The target was a STAS/SEC14 domain-containing protein from an Acidobacteriota bacterium.

Target sequence: MVTMSSQLVWSEFPIEDRIRFIAHKGKQILLVDLSHCTAAELEKISRLVPSYVSTQPRGSILLLADFTGVAFDRSGITRLKEATVLDRPYLKRSAWVGTENLPKVFYEHMKTFSQRDLPIFKTREEALDWLVAEEK

Starting nanobody, numbered sequentially along the chain: DVQLVESGGGLVQAGGSLRLSCAASGFTFKPVLSYWGRQAPGKGREWVSGIFAFGDIIAYASSVKGRFTISRDNAKNTLYLQMNNLKPEDTALYYCAKVVIEDFEPEKYWGQGTQVTVSS

Backbone model:
């Protein structure tokens, strides 16, 4: 067993539980599950998300981020901001749930960095339905 | 066809060095992760070191940190593992692996491996 790195791909399921594609009504959505993460876990997951999105066509990804119960410190926030900027060219839409613990100032900064509509929903199901809805 | 072919293994005295190579071909999707694992006789597979697609994220098992160095040459589509200060406990079949996202599904590919034997 390796140290921090064994929590990534080789040990398979701490990280693959956190960053994974899920199916919803015939479409694939990248779930970034940050629920109940410690600040250290937030930092690690945030650093890895760009690797998952950057291998896909630009503008192709529907993303759901779940922040329910997340803890953060300055380093974790910095990595999350970096990930948001790096992910942006690959995202078609993104939606957030569980944002109660996020500082209001941080959330407003993230909306600015995304330069896209970044709606917040009360439940994952509401977010998933919005993500797969056709644009008009 | 996807292929991963390891080379560079062999017999070496304790304290010696080896450089492993993994030549990749046939991939149509960019890997999210490229890594080395190993399997010693009678033991399960062990993670050794990996590089994520954003190349500033490199990870090592604690047992090899400071002795092994992972690297890649994207022009040659080749992954390397420089192994220094080898110990008898490093004796194993070393294999490379790649994880790709193919049509939004993760797929894992493995090579057959190259044997490293470290004598005391």

All structures and binding effects here were computed rather than measured, and may be mistaken.

## Mutant 1: position 104

The binder mutation p.Phe104Tyr, in CDR3, ranked worse than the starting design, which remained the current lead. Phe104 had rested against target Phe21, Gln28 and Gln56. Tyrosine added only a hydroxyl, yet the mutant could not be placed reliably, leaving the cause unclear.

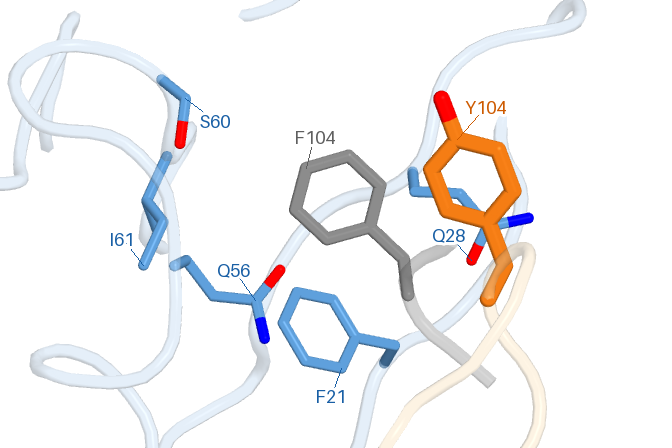
p.Phe104Tyr laid onto the earlier pose near target Phe21, Gln28 and Gln56, with the old side chain gray, the new one orange and target residues blue. Throughout, dashed lines are the polar contacts of just the one model drawn; a bond that most other predictions lack is treated as absent in the text.

## Mutant 2: position 105

The calculation favored p.Glu105Arg in CDR3, making this mutant the current lead. Glu105 had only grazed target Gln28, and arginine found no lasting partner. The pose shifted with the charge reversal, but no direct contact explained the gain.

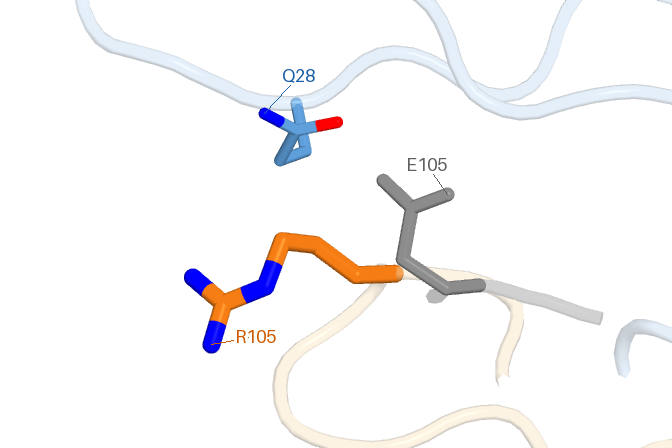
p.Glu105Arg beside target Gln28.

## Mutant 3: position 30

In CDR1, p.Lys30Pro gave a poorer predicted binder and was dropped. Lys30 had leaned on target Thr55, whereas the mutant had no dependable pose. Proline restricts the backbone and may have disturbed the loop, besides removing the long side chain.

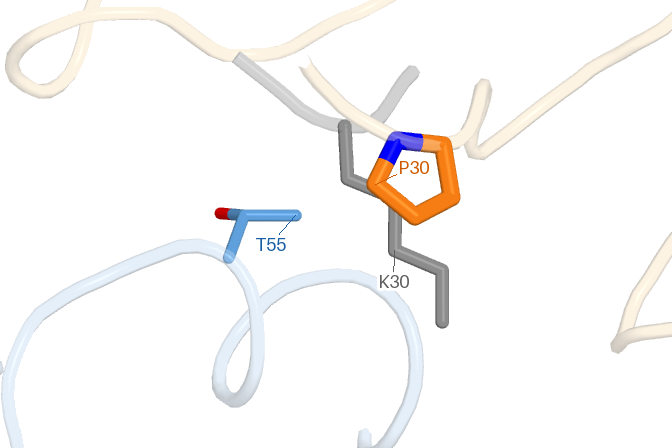
p.Lys30Pro beside target Thr55.

## Mutant 4: positions 31 and 53

Together, p.Pro31His in CDR1 and p.Ala53Leu in CDR2 ranked far worse than the current lead. Pro31 had brushed target Thr55, and the Ala53 backbone had hydrogen-bonded to target Ser51. No trustworthy pose emerged. A looser CDR1 or an ill-fitting leucine could have been responsible, but the two were not separated.

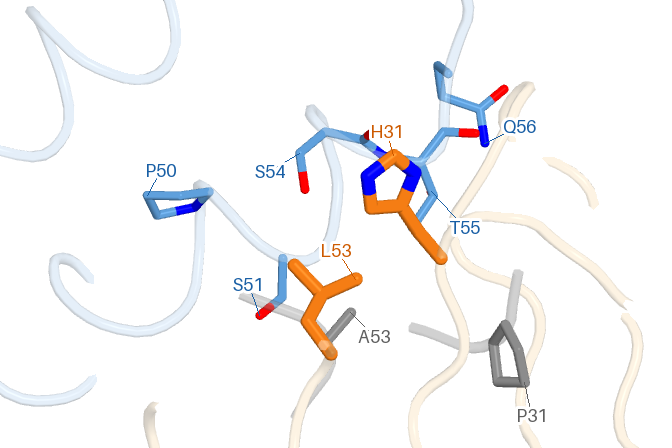
p.Pro31His and p.Ala53Leu laid onto the earlier pose near target Pro50, Ser51 and Thr55.

## Mutant 5: positions 58 and 104

The pairing of p.Ile58Ser in CDR2 with p.Phe104Trp was disfavored by the calculation. In a shifted pose, binder residue 58 kept its backbone hydrogen bond to target Leu8 but lost the one to Ser6. Trp104 held target Gln28 while losing Phe21 and Gln56, suggesting that the larger ring fitted this patch less well.

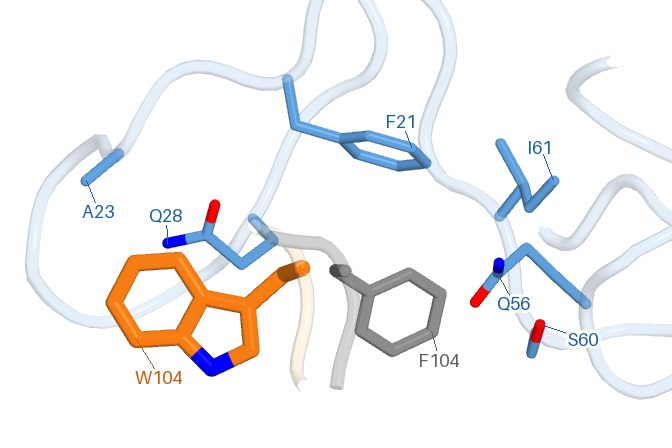
p.Phe104Trp among target Phe21, Gln28 and Gln56.

## Mutant 6: positions 104 and 106

With p.Phe104Tyr and p.Pro106Lys in CDR3, the design ranked far better and became the current lead. Pro106 had made no stable contact. Lys106 lay against target Ile15 and Tyr52 and hydrogen-bonded to the backbone of target Glu16 and Ile19. Lysine suits such a site, since its hydrocarbon stem can cover nonpolar surface while its amine reaches carbonyls. Tyr104 retained target Phe21 and Gln28, though not Gln56.

The pose moved, bringing binder Leu33 onto target Phe13, Pro14 and Ile15. Binder Lys30 and Val32 left target Thr55, and binder Trp47 left target Trp10. Because tyrosine alone had been disfavored in the starting design, lysine probably drove the gain, although the two may have cooperated.

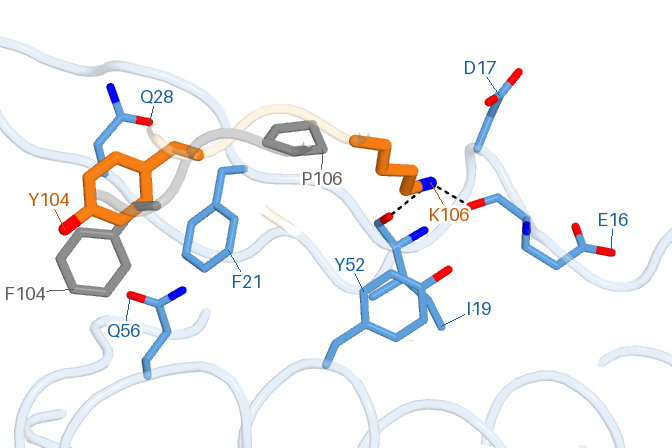
p.Phe104Tyr and p.Pro106Lys with target Glu16, Ile19, Phe21, Gln28 and Tyr52.

## Mutant 7: position 32

A far poorer predicted binder resulted from p.Val32Pro in CDR1. Val32 had sat against target Tyr52, and with proline the complex could not be modelled with confidence. The two residues are similar in size, so proline's constrained backbone and missing amide hydrogen were plausible causes.

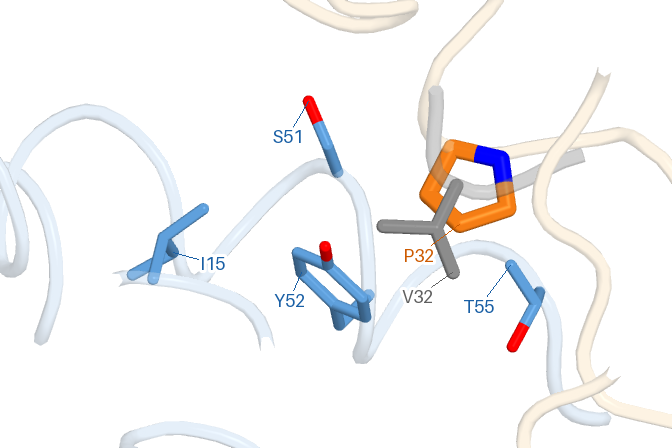
p.Val32Pro near target Ile15, Ser51, Tyr52 and Thr55.

## Mutant 8: positions 54 and 99

The mutant carrying p.Phe54Val in CDR2 and p.Val99Leu in CDR3 ranked better and took over as the current lead. Val54 gave up target Ser54 and Leu86 but preserved the packing against Pro50 and Ser51 and the backbone hydrogen bond to Ser51. Leu99 met target Ile15, as valine had. Elsewhere, binder Leu33 lost target Ile15, and binder Ile58 lost its bond to target Ser6. The longer leucine may have fitted more snugly, but the contacts did not account for the improvement.

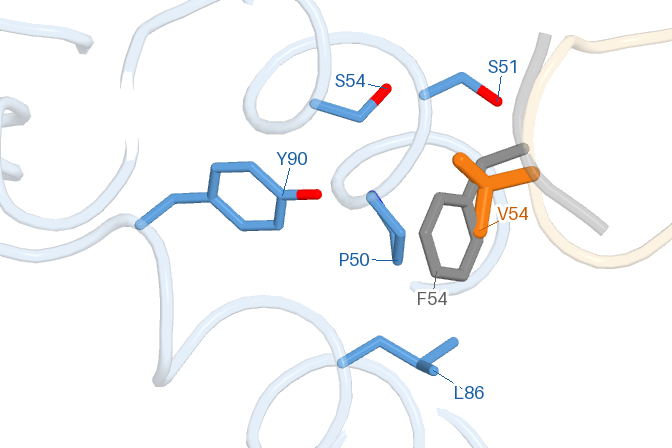
p.Phe54Val with target Pro50, Ser51, Ser54 and Leu86.

## Mutant 9: positions 54 and 108

The calculation strongly disfavored p.Val54Gln combined with p.Lys108Leu in CDR3. Gln54 reproduced valine's contacts, while Leu108 lost the hold that lysine had on target Phe13. As the pose shifted, binder Tyr35 also left Phe13, and binder Trp47 lost its hydrogen bond to the target Trp10 backbone and its packing against Glu12. This pointed toward the loss of Lys108, without clearing the glutamine.

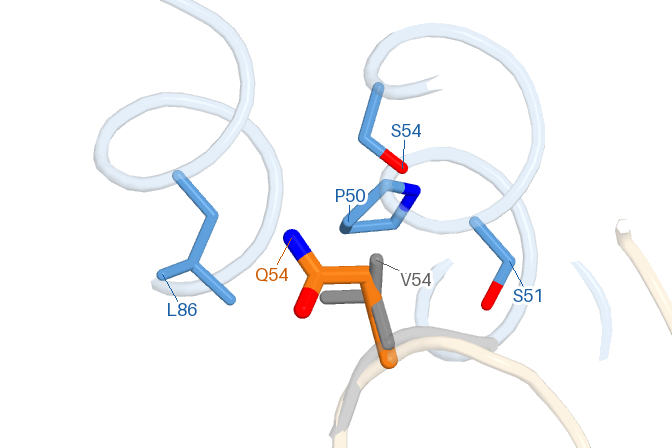
p.Val54Gln near target Pro50, Ser51 and Leu86.

## Mutant 10: positions 52 and 101

Introducing p.Phe52Tyr in CDR2 and p.Ile101Ser in CDR3 made a much poorer predicted binder. Phe52 had nestled against target Pro14, Leu48 and Ser51, and Ile101 against target Phe21, Tyr52 and Thr55. The mutant had no reliable pose. Both mutations added polarity at largely nonpolar contacts, and serine also removed bulk, so either could have hurt.

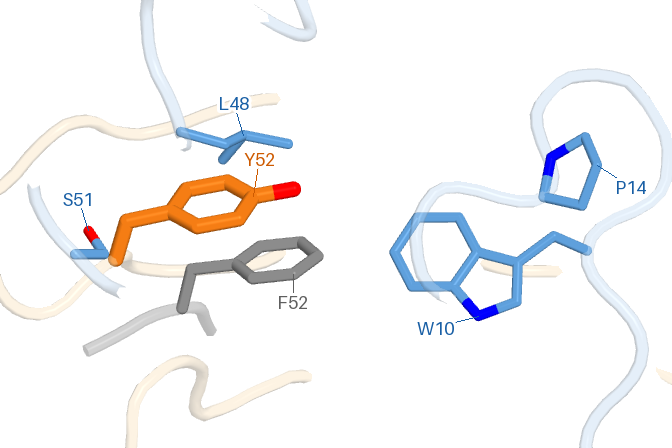
p.Phe52Tyr among target Trp10, Pro14, Leu48 and Ser51.

## Mutant 11: positions 99 and 106

Against the current lead, p.Leu99Trp with p.Lys106Pro ranked far worse. Trp99 exchanged target Ile15 for contacts with Glu16 and Tyr52, including a hydrogen bond to Glu16. Pro106 merely skimmed target Glu16, without lysine's packing or hydrogen bonds. The pose changed, and binder Tyr35 and Trp47 lost the same contacts as in mutant 9. The result was consistent with an important role for Lys106, though the bulky tryptophan may have contributed.

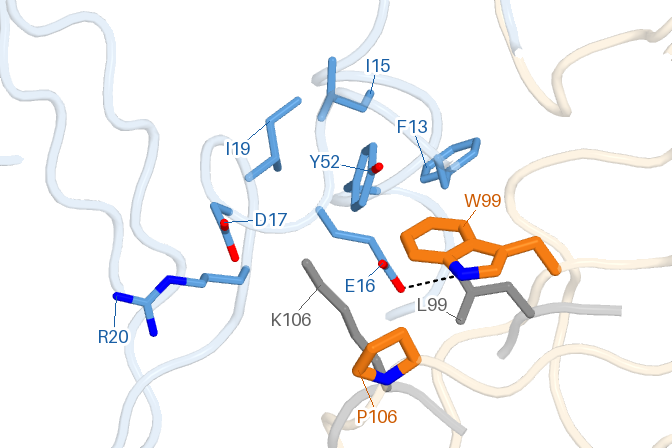
p.Leu99Trp and p.Lys106Pro with target Ile15, Glu16, Ile19 and Tyr52.

## Mutant 12: positions 53 and 101

The combination of p.Ala53Leu and p.Ile101Gln was heavily disfavored by the calculation. Ala53 had bonded through its backbone to target Ser51, and Ile101 had covered target Phe21, Tyr52 and Thr55. No convincing pose remained. Leu53 and a polar residue at binder position 101 had each featured in an earlier large setback, but neither had been tested alone.

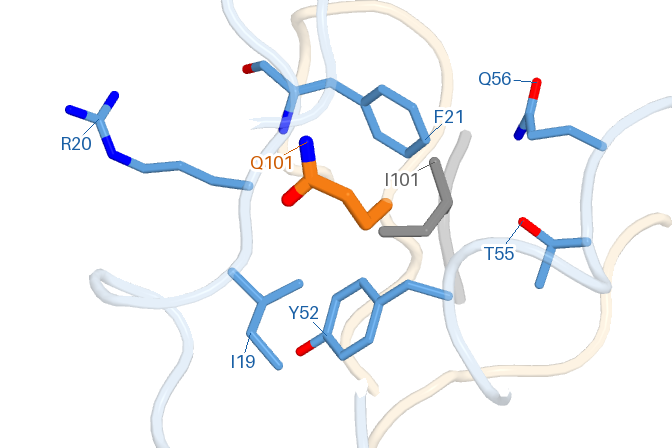
p.Ile101Gln near target Phe21, Tyr52 and Thr55.

## Mutant 13: positions 53 and 57

Two CDR2 mutations, p.Ala53His and p.Ile57Glu, produced a poorer predicted binder. His53 kept the backbone bond to target Ser51, so a larger residue could be accommodated there. Where Ile57 had lain along target Arg47, Glu57 formed a salt bridge with it and touched Leu48. Binder Lys108 also paired with target Glu16. However, the pose shifted and the losses at binder Tyr35 and Trp47 recurred, perhaps outweighing the new charge pairs.

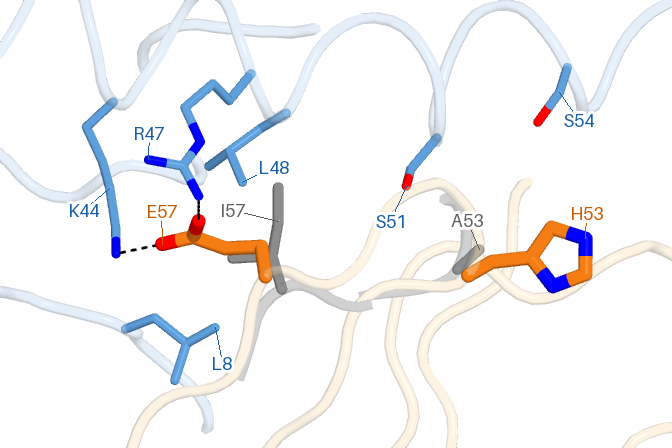
p.Ala53His and p.Ile57Glu with target Arg47, Leu48 and Ser51.

## Mutant 14: positions 104 and 106

The design ranked worse with p.Tyr104Phe and p.Lys106Arg. Phe104 regained target Gln56. Arg106 contacted target Glu16 and bonded to its backbone, but lost Ile15, Tyr52 and the bond to Ile19. Binder Leu99 also left target Ile15. Positive charge alone appeared insufficient, possibly because arginine's broad, flat tip fitted less well than lysine's compact amine.

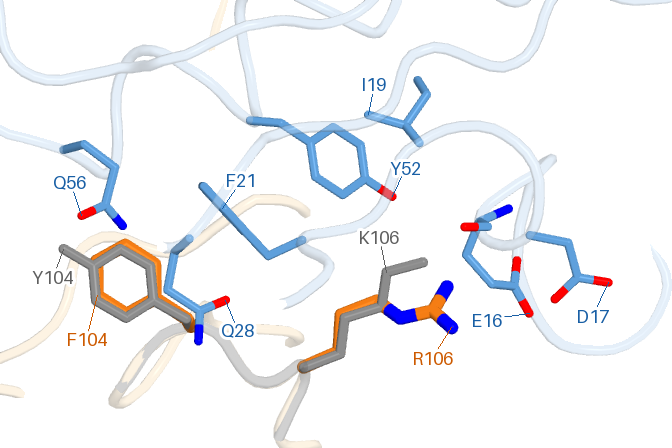
p.Tyr104Phe and p.Lys106Arg with target Glu16, Ile19, Phe21, Tyr52 and Gln56.

## Mutant 15: positions 54 and 101

Pairing p.Val54Trp with p.Ile101His yielded a far poorer predicted binder. Trp54 added target Leu86 to valine's contacts, while His101 kept target Phe21 and Tyr52 but lost Thr55. Binder Ile57 gained target Leu48, and binder Lys108 formed a salt bridge with target Glu16. Binder Trp47, however, lost its bond to target Trp10 and its packing against Glu12 and Pro14. Those losses, or histidine's polarity, may have cancelled any benefit from the added contacts.

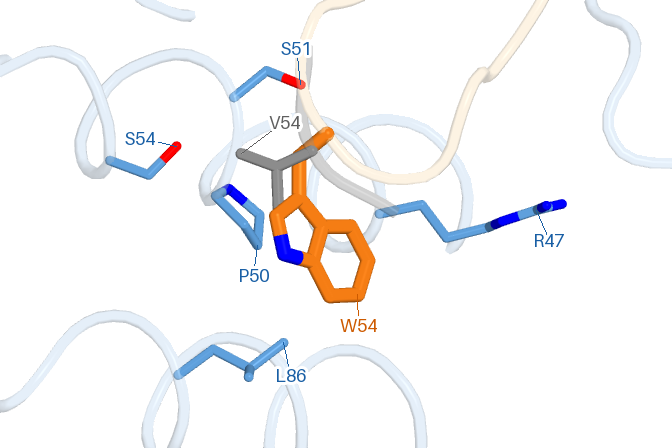
p.Val54Trp near target Arg47, Pro50, Ser51 and Leu86.

## The resulting design

Mutant 8 was the best overall and ranked far better than the start, with a confidently predicted interface. It carried p.Phe54Val, p.Val99Leu, p.Phe104Tyr, p.Glu105Arg and p.Pro106Lys.

Final sequence: DVQLVESGGGLVQAGGSLRLSCAASGFTFKPVLSYWGRQAPGKGREWVSGIFAVGDIIAYASSVKGRFTISRDNAKNTLYLQMNNLKPEDTALYYCAKLVIEDYRKEKYWGQGTQVTVSS

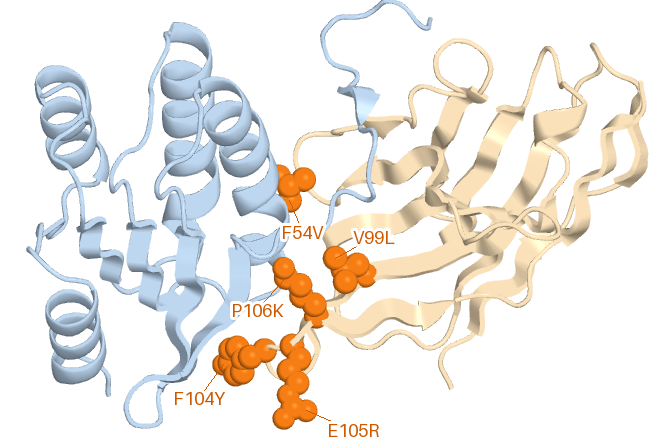
The whole final complex, with the target pale blue, the binder pale orange and side chains that differ from the start as orange spheres.

## What the predictions favored

In CDR3, the predictions favored Lys106, which combined packing against target Ile15 and Tyr52 with hydrogen bonds to the target backbone. Around it they favored aliphatic residues at 99 and 101, facing target Ile15, Phe21 and Tyr52, and an aromatic at 104, where tyrosine succeeded only alongside Lys106. Arginine was preferred to glutamate at 105 for no evident reason.

In CDR2, the favored set was Phe52, a small Ala53 and a compact Val54 around target Ser51. Binder Ile58 and Tyr60 paired backbone to backbone with the target strand holding Leu8 and Trp10. Binder Leu33, Tyr35, Trp47 and Lys108 gathered around target Phe13, and several disfavored mutants lost contacts from this group.

The calculation argued against proline at binder positions 30 and 32. Less certainly, because the mutations came in pairs, it argued against polar residues at 101, larger residues at 53 and replacing Lys106 or Lys108. New salt bridges and extra packing did not rescue mutants that lost the hydrogen bond between binder Trp47 and target Trp10.